# Editing an antibody against a bacterial cupin

The target is a bacterial cupin domain-containing protein, and the binder is an antibody Fv with heavy and light chains.

Target sequence: MSVFPDIVRRLPEAGLSIDGLTIHISHSDTHEVWFLHSEAPVDYPPHAHSAQWGIVLTGEIEITMQGKRRCFAKGDSYYLPEGVEHSVKMSAGYAEIIFVNEPDFLGRTAAASRAID

Starting design: VH: DVQLQESGPSLVKPSQTLSLTCSVTGDSIDDLDLSWIRKFPGNRLEYMGYVNESDRSFYNPSLKSRISITRDTSKNQYYLDLNSVTTEDTATYYCANWVTDYWGQGTLVTVSA VL: DIVLTQSPATLSVTPGNSVSLSCRASQSVSISLHWYQQKSHESPRLLIKYAKTLVSGIPSRFRGRGRGTRFRLSINSVETEDFGMYFCQQVVFLLKTFGGGTKLEIK

Modelled complex:
């Protein structure tokens, strides 16, 4: 069950979805907002990308960055600088809102998915 | 200093299962996420999937019905099983860590009757 | 699927000259693109990670640039040991994909 309301769930989803992970995307010319929900636990290996700010809505996320492990739960926020490698573990039923400082990242995948309709 | 070495058969018959082992040695071999990648004739590379430190796997969707990637932490070994092979599965198979700065030497597997 | 298109397919160069190799993604991959070199009978060798970060031990004549859908690998003053195949790879999520490669050969 998604914690996101219908107005969010009507947003395009990323077309390259990972099993059990759903990302709804609000796209703009300067950034993307991701509405992320995970049905099952996620264990995502080290990666880096553009700067990201996240706020946890439900469940827990463990972020390992530069050898330091930090846990975030409902109401917590975190910041990941661009280019800094990190790995994440998400609990089952996890949800967060993510602000990504990248104007055309996952949103193009969502647009392509709609066009296939 | 991590070293990866692929081993297994060099010839497999169509419809059989291709089974390869990646043996890992070196200083920091605990918690190694390991990927399998193959290179077809003609230099096309394909990412096959990985298994992580929590024994969770991800598979390329094109292979998902046929592939299994597992590990045995007591032996520092990782395994690739590819079922129902055809001649299109002829390739050099590599294991590599997740960040792909360590690669095995590769093993050529030919699928032929 | 994210498709990576490398060009040119083959690039002939005289040692000492500089070259630039292109990788284009079918959709944005942000900075999540790696470059590899593979010489005959060797395993791939990571050169550049996350678009522009030079891997330790790789000569500074290699330089990566780009973001989004267009990426380049430059080699200043090509040396004889640089000939071989070059691949780009996107690493956005779990499904990584490779470009078709560029063969760098002696002119």
């Amino acid at each position: 069950m998604s914690v996101f309301p219908d107005i969010v769930r009507r947003l395009p989803e990323a077309g390259l979805s990972i099993d059990g992970l759903t990302i709804h995307i609000s796209h703009s010319d300067t950034h993307e907002v991701w509405f992320l929900h995970s049905e099952a636990p996620v264990d995502y290996p080290p990666h880096a990308h553009s700067a990201q700010w996240g706020i946890v809505l439900t469940g827990e996320i463990e972020i390992t960055m530069q050898g330091k492990r930090r846990c975030f739960a409902k109401g917590d926020s975190y910041y990941l600088p661009e280019g800094v490698e990190h790995s994440v573990k998400m609990s089952a039923g996890y949800a967060e809102i993510i602000f990504v400082n990248e104007p055309d990242f996952l949103g193009r995948t969502a647009a392509a998915s709609r066009a296939i309709d | 200093d991590v070293q990866l070495q692929e081993s297994g058969p060099s010839l497999v018959k169509p419809s059989q299962t291709l089974s390869l082992t990646c043996s890992v040695t070196g200083d920091s071999i605990d918690d190694l996420d390991l990927s399998w990648i193959r290179k077809f004739p003609g230099n096309r590379l394909e990412y096959m999937g990985y298994v992580n430190e929590s024994d969770r796997s991800f598979y390329n969707p094109s292979l998902k019905s046929r592939i299994s990637i597992t590990r045995d932490t007591s032996k520092n070994q990782y395994y690739l099983d590819l079922n129902s092979v055809t001649t299109e599965d002829t390739a050099t198979y590599y294991c590599a860590n997740w960040v792909t700065d360590y690669w095995g030497q590769g093993t050529l597997v030919t699928v032929s009757a | 699927d994210i498709v990576l298109t490398q060009s040119p397919a083959t690039l002939s160069v005289t040692p000492g000259n500089s070259v630039s190799l292109s990788c284009r993604a079918s959709q944005s991959v942000s900075i999540s693109l790696h470059w590899y070199q593979q010489k005959s009978h060797e395993s791939p060798r990571l050169l550049i990670k996350y678009a522009k970060t030079l891997v330790s031990g790789i000569p500074s004549r290699f330089r990566g640039r780009g973001r989004g859908t267009r990426f380049r690998l430059s080699i200043n003053s090509v040396e004889t040991e640089d000939f071989g195949m070059y691949f780009c790879q996107q690493v956005v999520f779990l499904l990584k994909t490779f470009g078709g490669g560029t063969k760098l050969e002696i002119k």

The site is mostly loops and strands. It includes the stretch from D43 to S50, the hydrophobic side chains L16, I18, F105 and L106, the acids E82, E85 and E102, and the basic K89. Binder residues are always marked heavy or light, unmarked residues belong to the target, and numbering is sequential along each chain.

All structures and outcomes here come from calculation, and no affinity is measured. Each design is compared with the parent, the best design so far.

## Heavy D31N, L32M and V99D

Predicted binding is essentially unchanged, so the starting design remains the parent. Heavy positions 31 and 32 make no steady contact before or after. In CDR-H3, heavy V99 only grazes E85, and aspartate puts a like charge beside it. Heavy E53 loses its salt bridge to K89 but also its repulsion from D43, so these effects may offset each other.

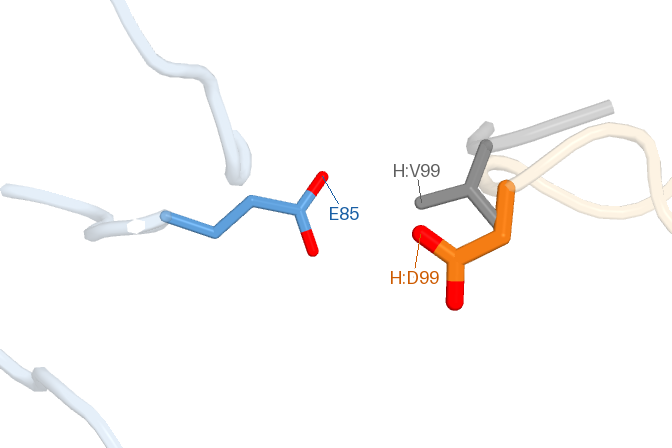
Heavy V99D beside target E85, with the old side chain gray, the new one orange and target residues blue. Only one of the repeated predictions is pictured each time, with dashes for its possible hydrogen bonds; a bond that most other predictions lack is treated as absent in the text.

## Light V29F, S30Y and Y50K

The calculation strongly disfavors this design and cannot place it reliably. In the parent, light V29 brushes F105, light S30 hydrogen-bonds to E102, and light Y50 lies against H47, A48 and E85. Added aromatic bulk in CDR-L1 or the missing CDR-L2 tyrosine could be responsible, but there are no dependable new contacts to settle it.

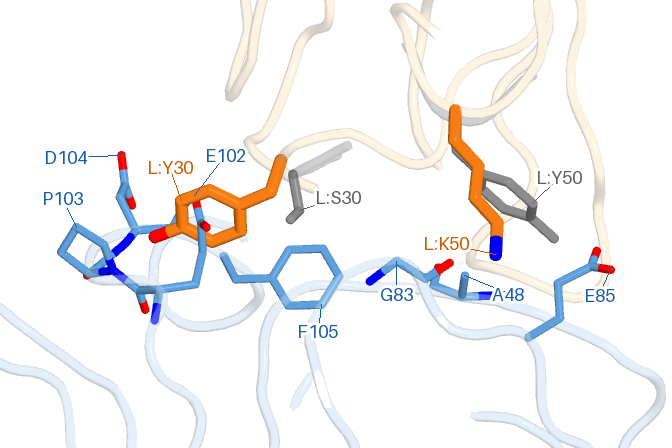
Light S30Y and Y50K laid onto the parent's pose, near target A48, E85, E102 and F105.

## Heavy S54E and V99R

Predicted binding is improved, and this design becomes the parent. In CDR-H2, heavy E54 gives up serine's hydrogen bond to D43 and takes over the K89 salt bridge from heavy E53, though it sits near the acidic D43. Heavy R99 packs against P46 and forms a salt bridge with E85. Both edits supply a complementary charge, and either may drive the gain.

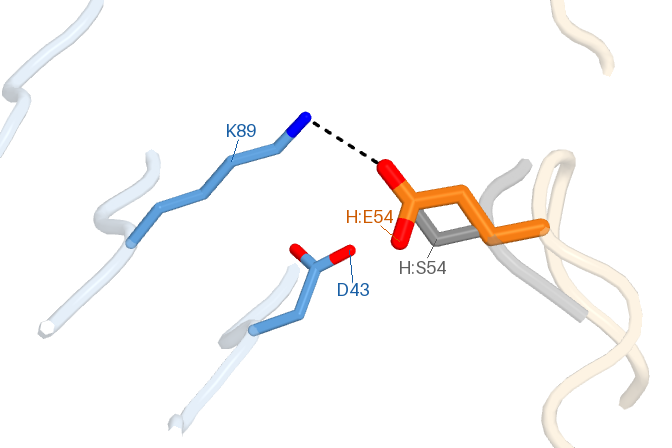
Heavy S54E with target D43 and K89.

## Heavy D33W and light S32N

The predicted effect is positive, and both edits are carried forward. In CDR-H1, heavy D33 hardly reaches P45, whereas tryptophan spreads across D43, Y44 and P45. Light N32 loses serine's hydrogen bond to the A48 backbone. Nearby, heavy R56 gains a salt bridge to D43. The broad ring probably suits this stretch better than a short acid, although its contribution is not isolated.

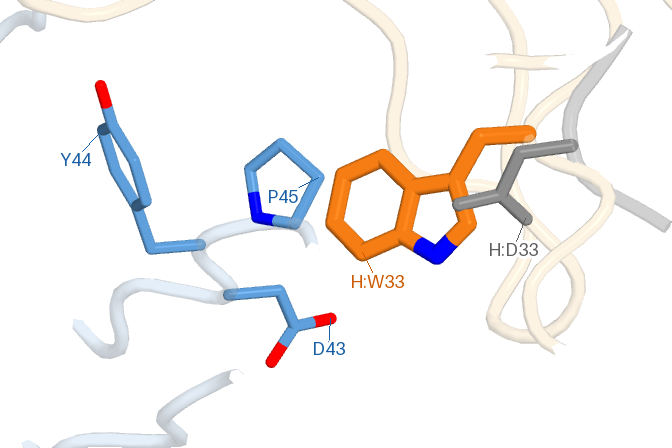
Heavy D33W with target D43, Y44 and P45.

## Heavy R56K and light V92L

Predicted binding is reduced. In CDR-L3, light L92 reaches F105 and makes a backbone hydrogen bond to Y44, where valine has only glancing contacts. Heavy K56, however, loses arginine's packing and salt bridge with D43. Keeping the charge does not keep the contact, perhaps because lysine lacks the flat guanidinium group that pairs well with a carboxylate.

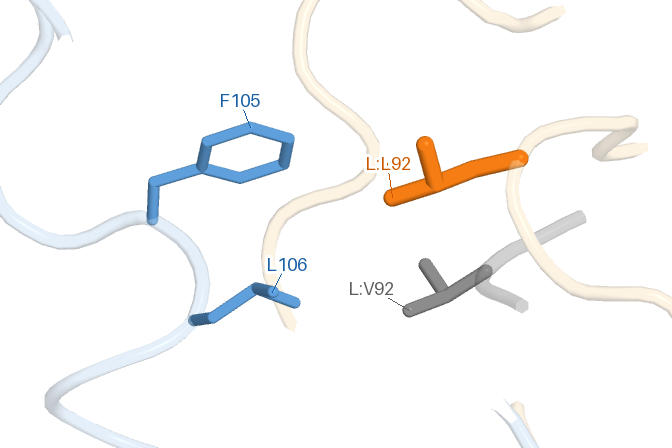
Light V92L with target F105 and L106.

## Heavy W98F and light S28M

The predicted effect is strongly negative, and the pose shifts. Heavy F98 still rests on P45 but has no ring NH to replace tryptophan's hydrogen bond to the P46 backbone. Light M28 trades serine's hydrogen bond to the D104 backbone for packing against F105. Hydrophobic contact seems a poor replacement for these bonds.

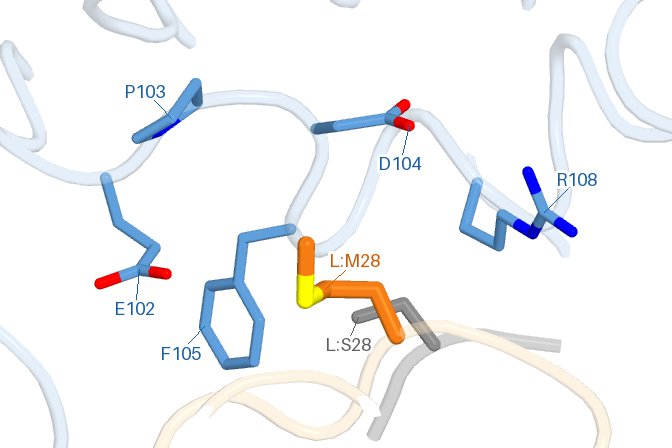
Light S28M near target E102, D104 and F105.

## Heavy R56S and F58M

This CDR-H2 pair is disfavored by the calculation. Heavy S56 no longer engages D43, and heavy N52 loses its hydrogen bond to the same acid. Heavy M58 only skims S17, which phenylalanine packs against. As with lysine, replacing heavy R56 accompanies a loss, suggesting that its salt bridge matters.

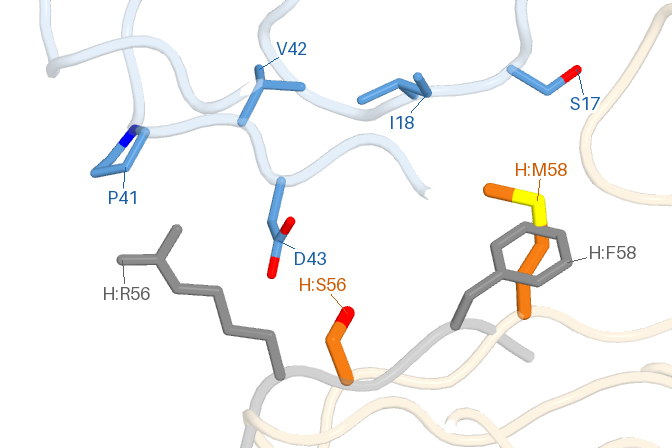
Heavy R56S and F58M near target S17 and D43.

## Light V92T and L94I

Predicted binding is sharply reduced. Light T92 gains contact with F105. Light I94 keeps leucine's packing against I18, Y44 and P45 but loses the backbone hydrogen bond to Y44. CDR-L1 also loses hydrogen bonds to E102 and D104. Branching next to the backbone at light position 94 may disturb how the loop sits.

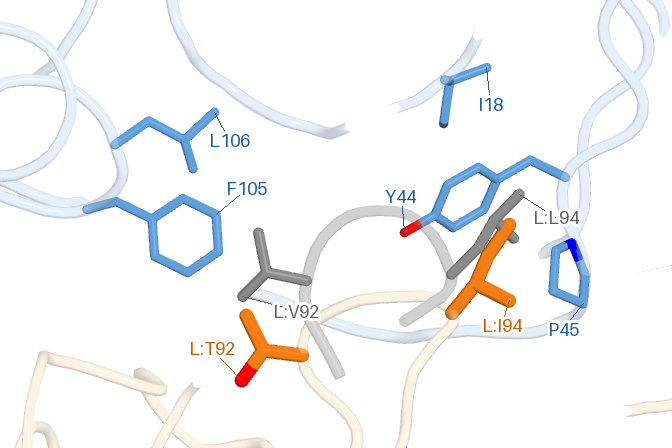
Light L94I and V92T with target I18, Y44, P45 and F105.

## Heavy T100G, light V91I and light V92L

The calculation favors this design, which becomes the parent. Heavy position 100 has no steady target contact with either residue. Light I91 reaches H47, which valine does not, and light L92 again packs against F105 and bonds to Y44 through its backbone. Slightly larger hydrophobic side chains plausibly fill spare room. Light V92L now appears with heavy R56 intact, hinting that the lysine caused the earlier loss.

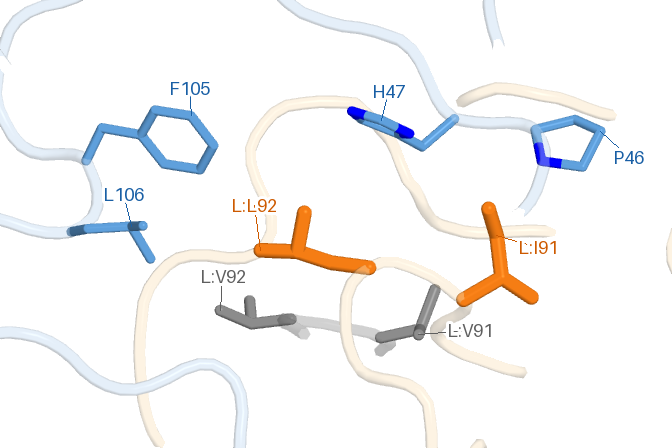
Light V92L and V91I with target P46, H47, F105 and L106.

## Heavy W98L and light S30R

The predicted effect is negative, with a shifted pose. Light R30 turns serine's hydrogen bond to E102 into a salt bridge and also bonds to target S50. Heavy L98 keeps P45 but loses both the packing and the hydrogen bond at P46. That bond also disappears with phenylalanine, so the indole seems hard to replace.

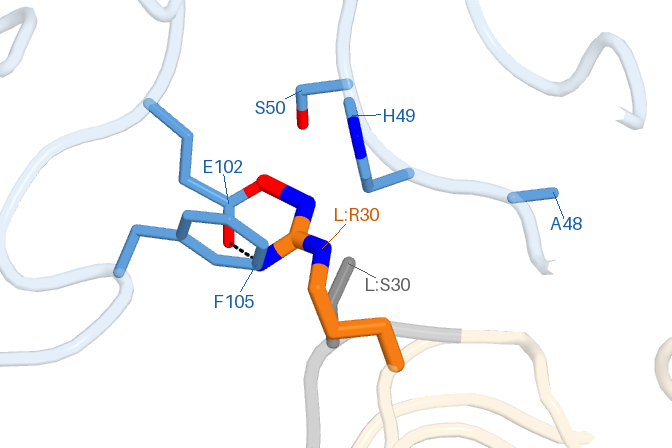
Light S30R with target H49, S50, E102 and F105.

## Heavy Y50R and light I31T

This pair is strongly disfavored by the calculation. Heavy position 50 is peripheral, brushing D43 as tyrosine and P45 as arginine. Light T31 exchanges isoleucine's packing against A48 for a hydrogen bond to its backbone. Heavy W33 loses contact with Y44, suggesting disturbed packing, but the contacts do not fully explain so large a drop.

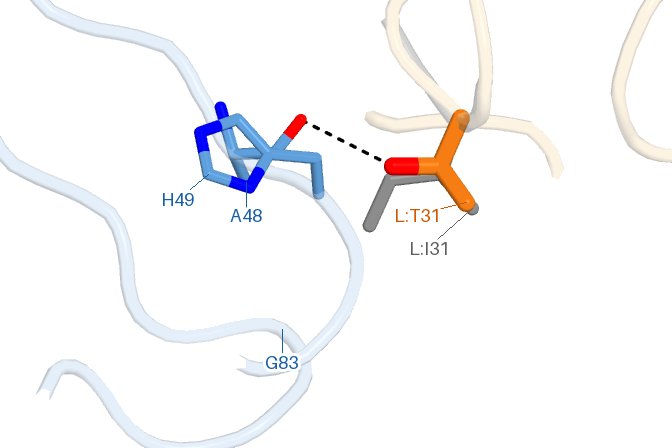
Light I31T with target A48, H49 and G83.

## Heavy R99I, light I31R and light Y50R

Predicted binding is greatly reduced, and the pose moves. Heavy I99 touches P46 and E85 but cannot form arginine's salt bridge. Light R31 leaves A48 for target S50 and a salt bridge with E102. Light R50 abandons tyrosine's contacts with H47, A48 and E85 for H49 and F105. The new charge pair apparently cannot make up for what is displaced.

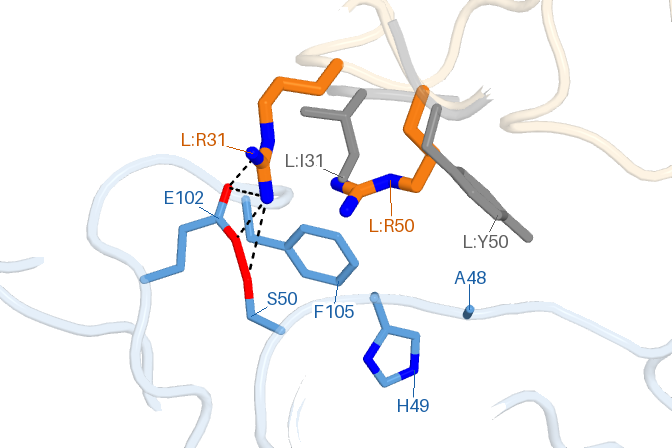
Light Y50R and I31R near target H49, S50, E102 and F105, with the old binder laid onto the new pose.

## Light S30E, F93K and L94V

The predicted effect is large and negative. Light E30 hydrogen-bonds to target S50 but puts an acid beside E102, serine's former partner. Light K93 keeps L16 and bonds to the G15 backbone, yet loses phenylalanine's contact with L106. Light V94 picks up S17 but no longer packs against Y44. Repulsion and reduced hydrophobic coverage may both contribute.

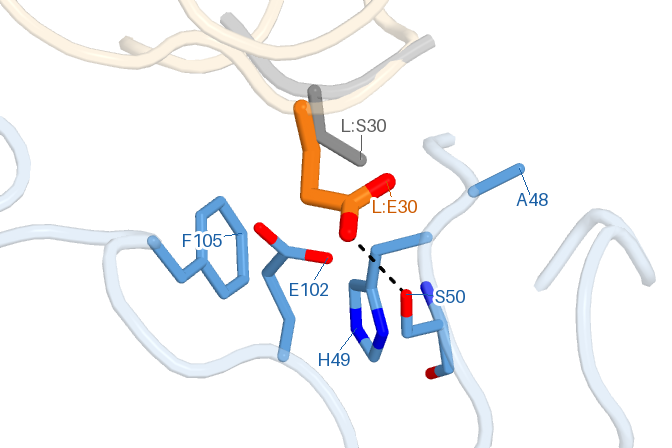
Light S30E with target H49, S50, E102 and F105.

## Light Y50K and L94F

Predicted binding is much reduced. Light F94 touches the same residues as leucine: I18, Y44 and P45. Light K50 only grazes A48, G83 and E85, losing tyrosine's packing and hydrogen bond without forming a salt bridge. The missing tyrosine is the more visible explanation, though phenylalanine may also fit poorly.

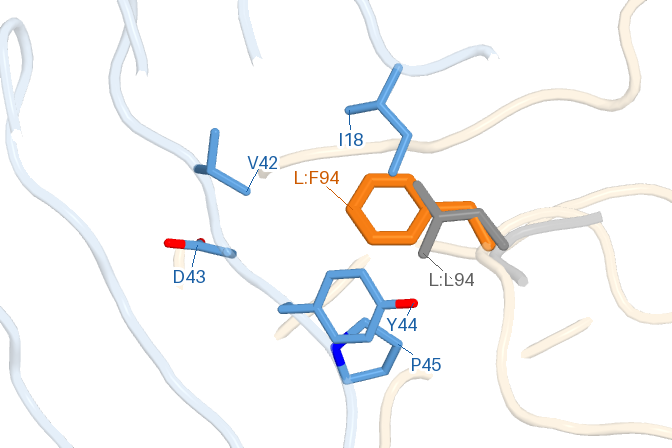
Light L94F with target I18, Y44 and P45.

## Heavy R99N and light S30L

Predicted binding is about the same, and the parent stays. Heavy N99 loses the salt bridge to E85. Light L30 packs against E102 and F105 but lacks serine's hydrogen bond. Either those polar contacts are dispensable or the new packing compensates for them.

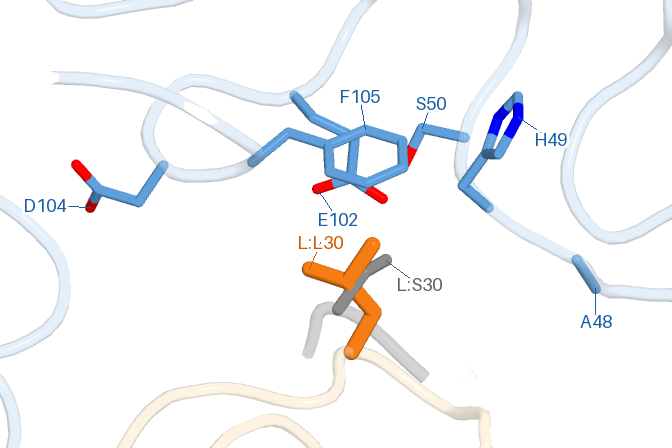
Light S30L with target H49, E102 and F105.

## Light L92V and F93V

The calculation disfavors these smaller side chains. Light V92 keeps the backbone hydrogen bond to Y44 but loses F105, while light V93 keeps L16 but loses L106. Valine is probably too short to cover this hydrophobic patch.

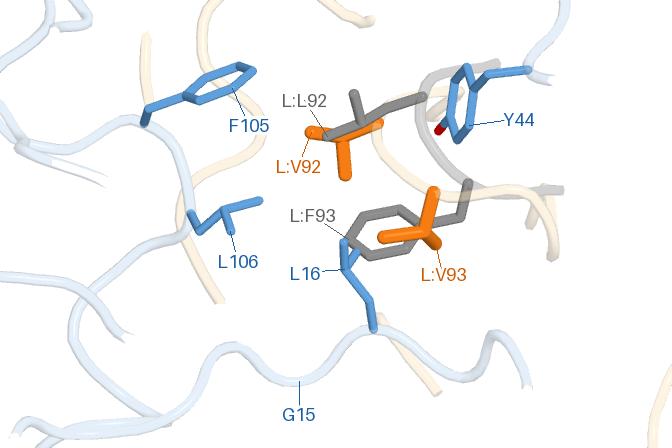
Light L92V and F93V with target L16, Y44, F105 and L106.

## Heavy R99Y and light S28Y

The predicted effect is markedly negative. Heavy Y99 replaces the E85 salt bridge with a hydrogen bond. Light Y28 still touches F105 but bonds to E102 instead of the D104 backbone. Since the design with heavy N99 tolerates losing that salt bridge, suspicion falls on the added bulk or the lost D104 bond, which methionine at light position 28 also lacks.

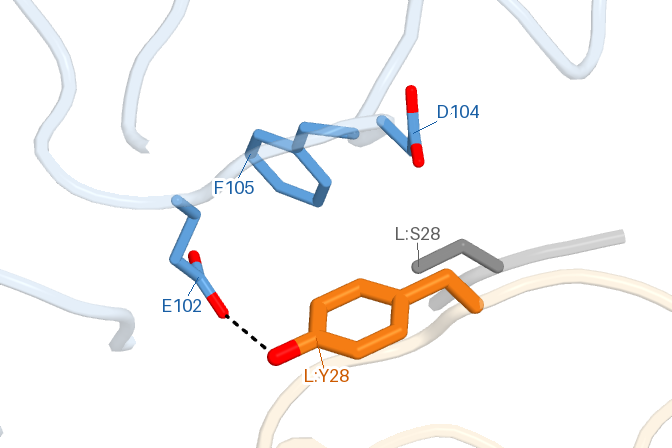
Light S28Y with target E102, D104 and F105.

## Heavy D31A and light F93Y

Predicted binding is effectively unchanged, and neither edit is kept. Heavy A31 loses aspartate's contact with P46, which heavy W33 picks up. Light Y93 retains an aromatic ring against L16 but loses L106, so that contact alone may not be essential.

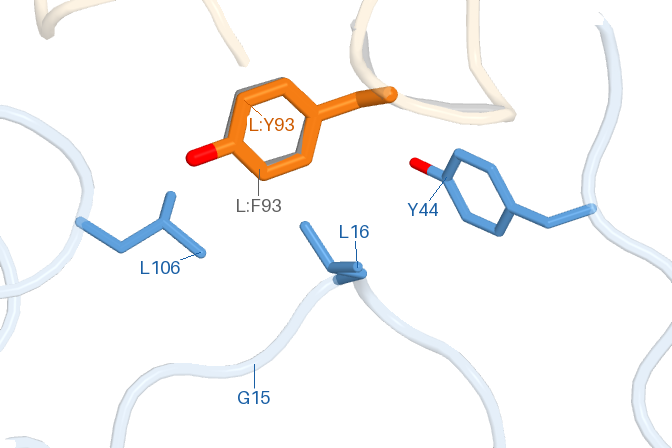
Light F93Y with target L16 and L106.

## What the predictions favor

The best design carries heavy D33W, S54E, V99R and T100G with light S32N, V91I and V92L. Its predicted binding is greatly improved over the start, and its interface is modelled with confidence.

Final design: VH: DVQLQESGPSLVKPSQTLSLTCSVTGDSIDDLWLSWIRKFPGNRLEYMGYVNEEDRSFYNPSLKSRISITRDTSKNQYYLDLNSVTTEDTATYYCANWRGDYWGQGTLVTVSA VL: DIVLTQSPATLSVTPGNSVSLSCRASQSVSINLHWYQQKSHESPRLLIKYAKTLVSGIPSRFRGRGRGTRFRLSINSVETEDFGMYFCQQILFLLKTFGGGTKLEIK

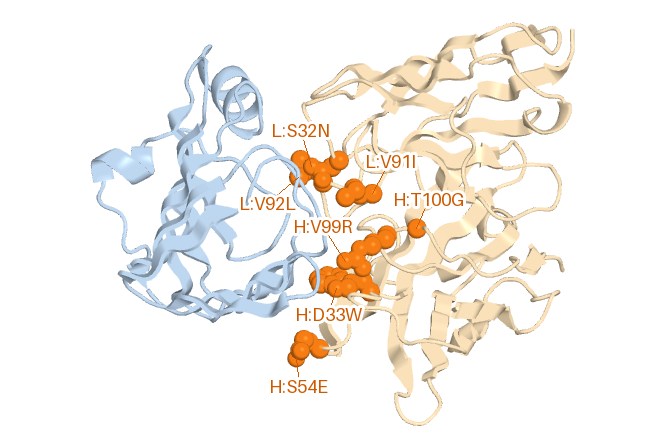
The final complex, with the target pale blue, the binder pale orange and side chains that differ from the start as orange spheres.

Because edits come in groups, the preferences at single positions are inferences. The predictions favor broad rings along D43 to A48: heavy W33, heavy W98 and light Y50, the last two also supplying hydrogen bonds. In CDR-L3, they favor hydrophobic side chains of suitable size, with isoleucine at light 91, leucine at light 92 and 94, and an aromatic at light 93. Together these cover L16, I18, Y44, P45, H47 and F105.

Around this core, the favored design pairs heavy R56 with D43, heavy E54 with K89, and framework light R67 with E82 and E102. It keeps a small hydrogen-bonding side chain at light 28 and a hydrophobic one at light 31. Heavy R99 complements E85 but appears replaceable.

The predictions argue against replacing heavy W98, heavy R56 or light Y50, enlarging light S28, shrinking the CDR-L3 hydrophobes, or placing an acid at light 30. They also caution against adding positive charge near the target's acids at the expense of existing packing.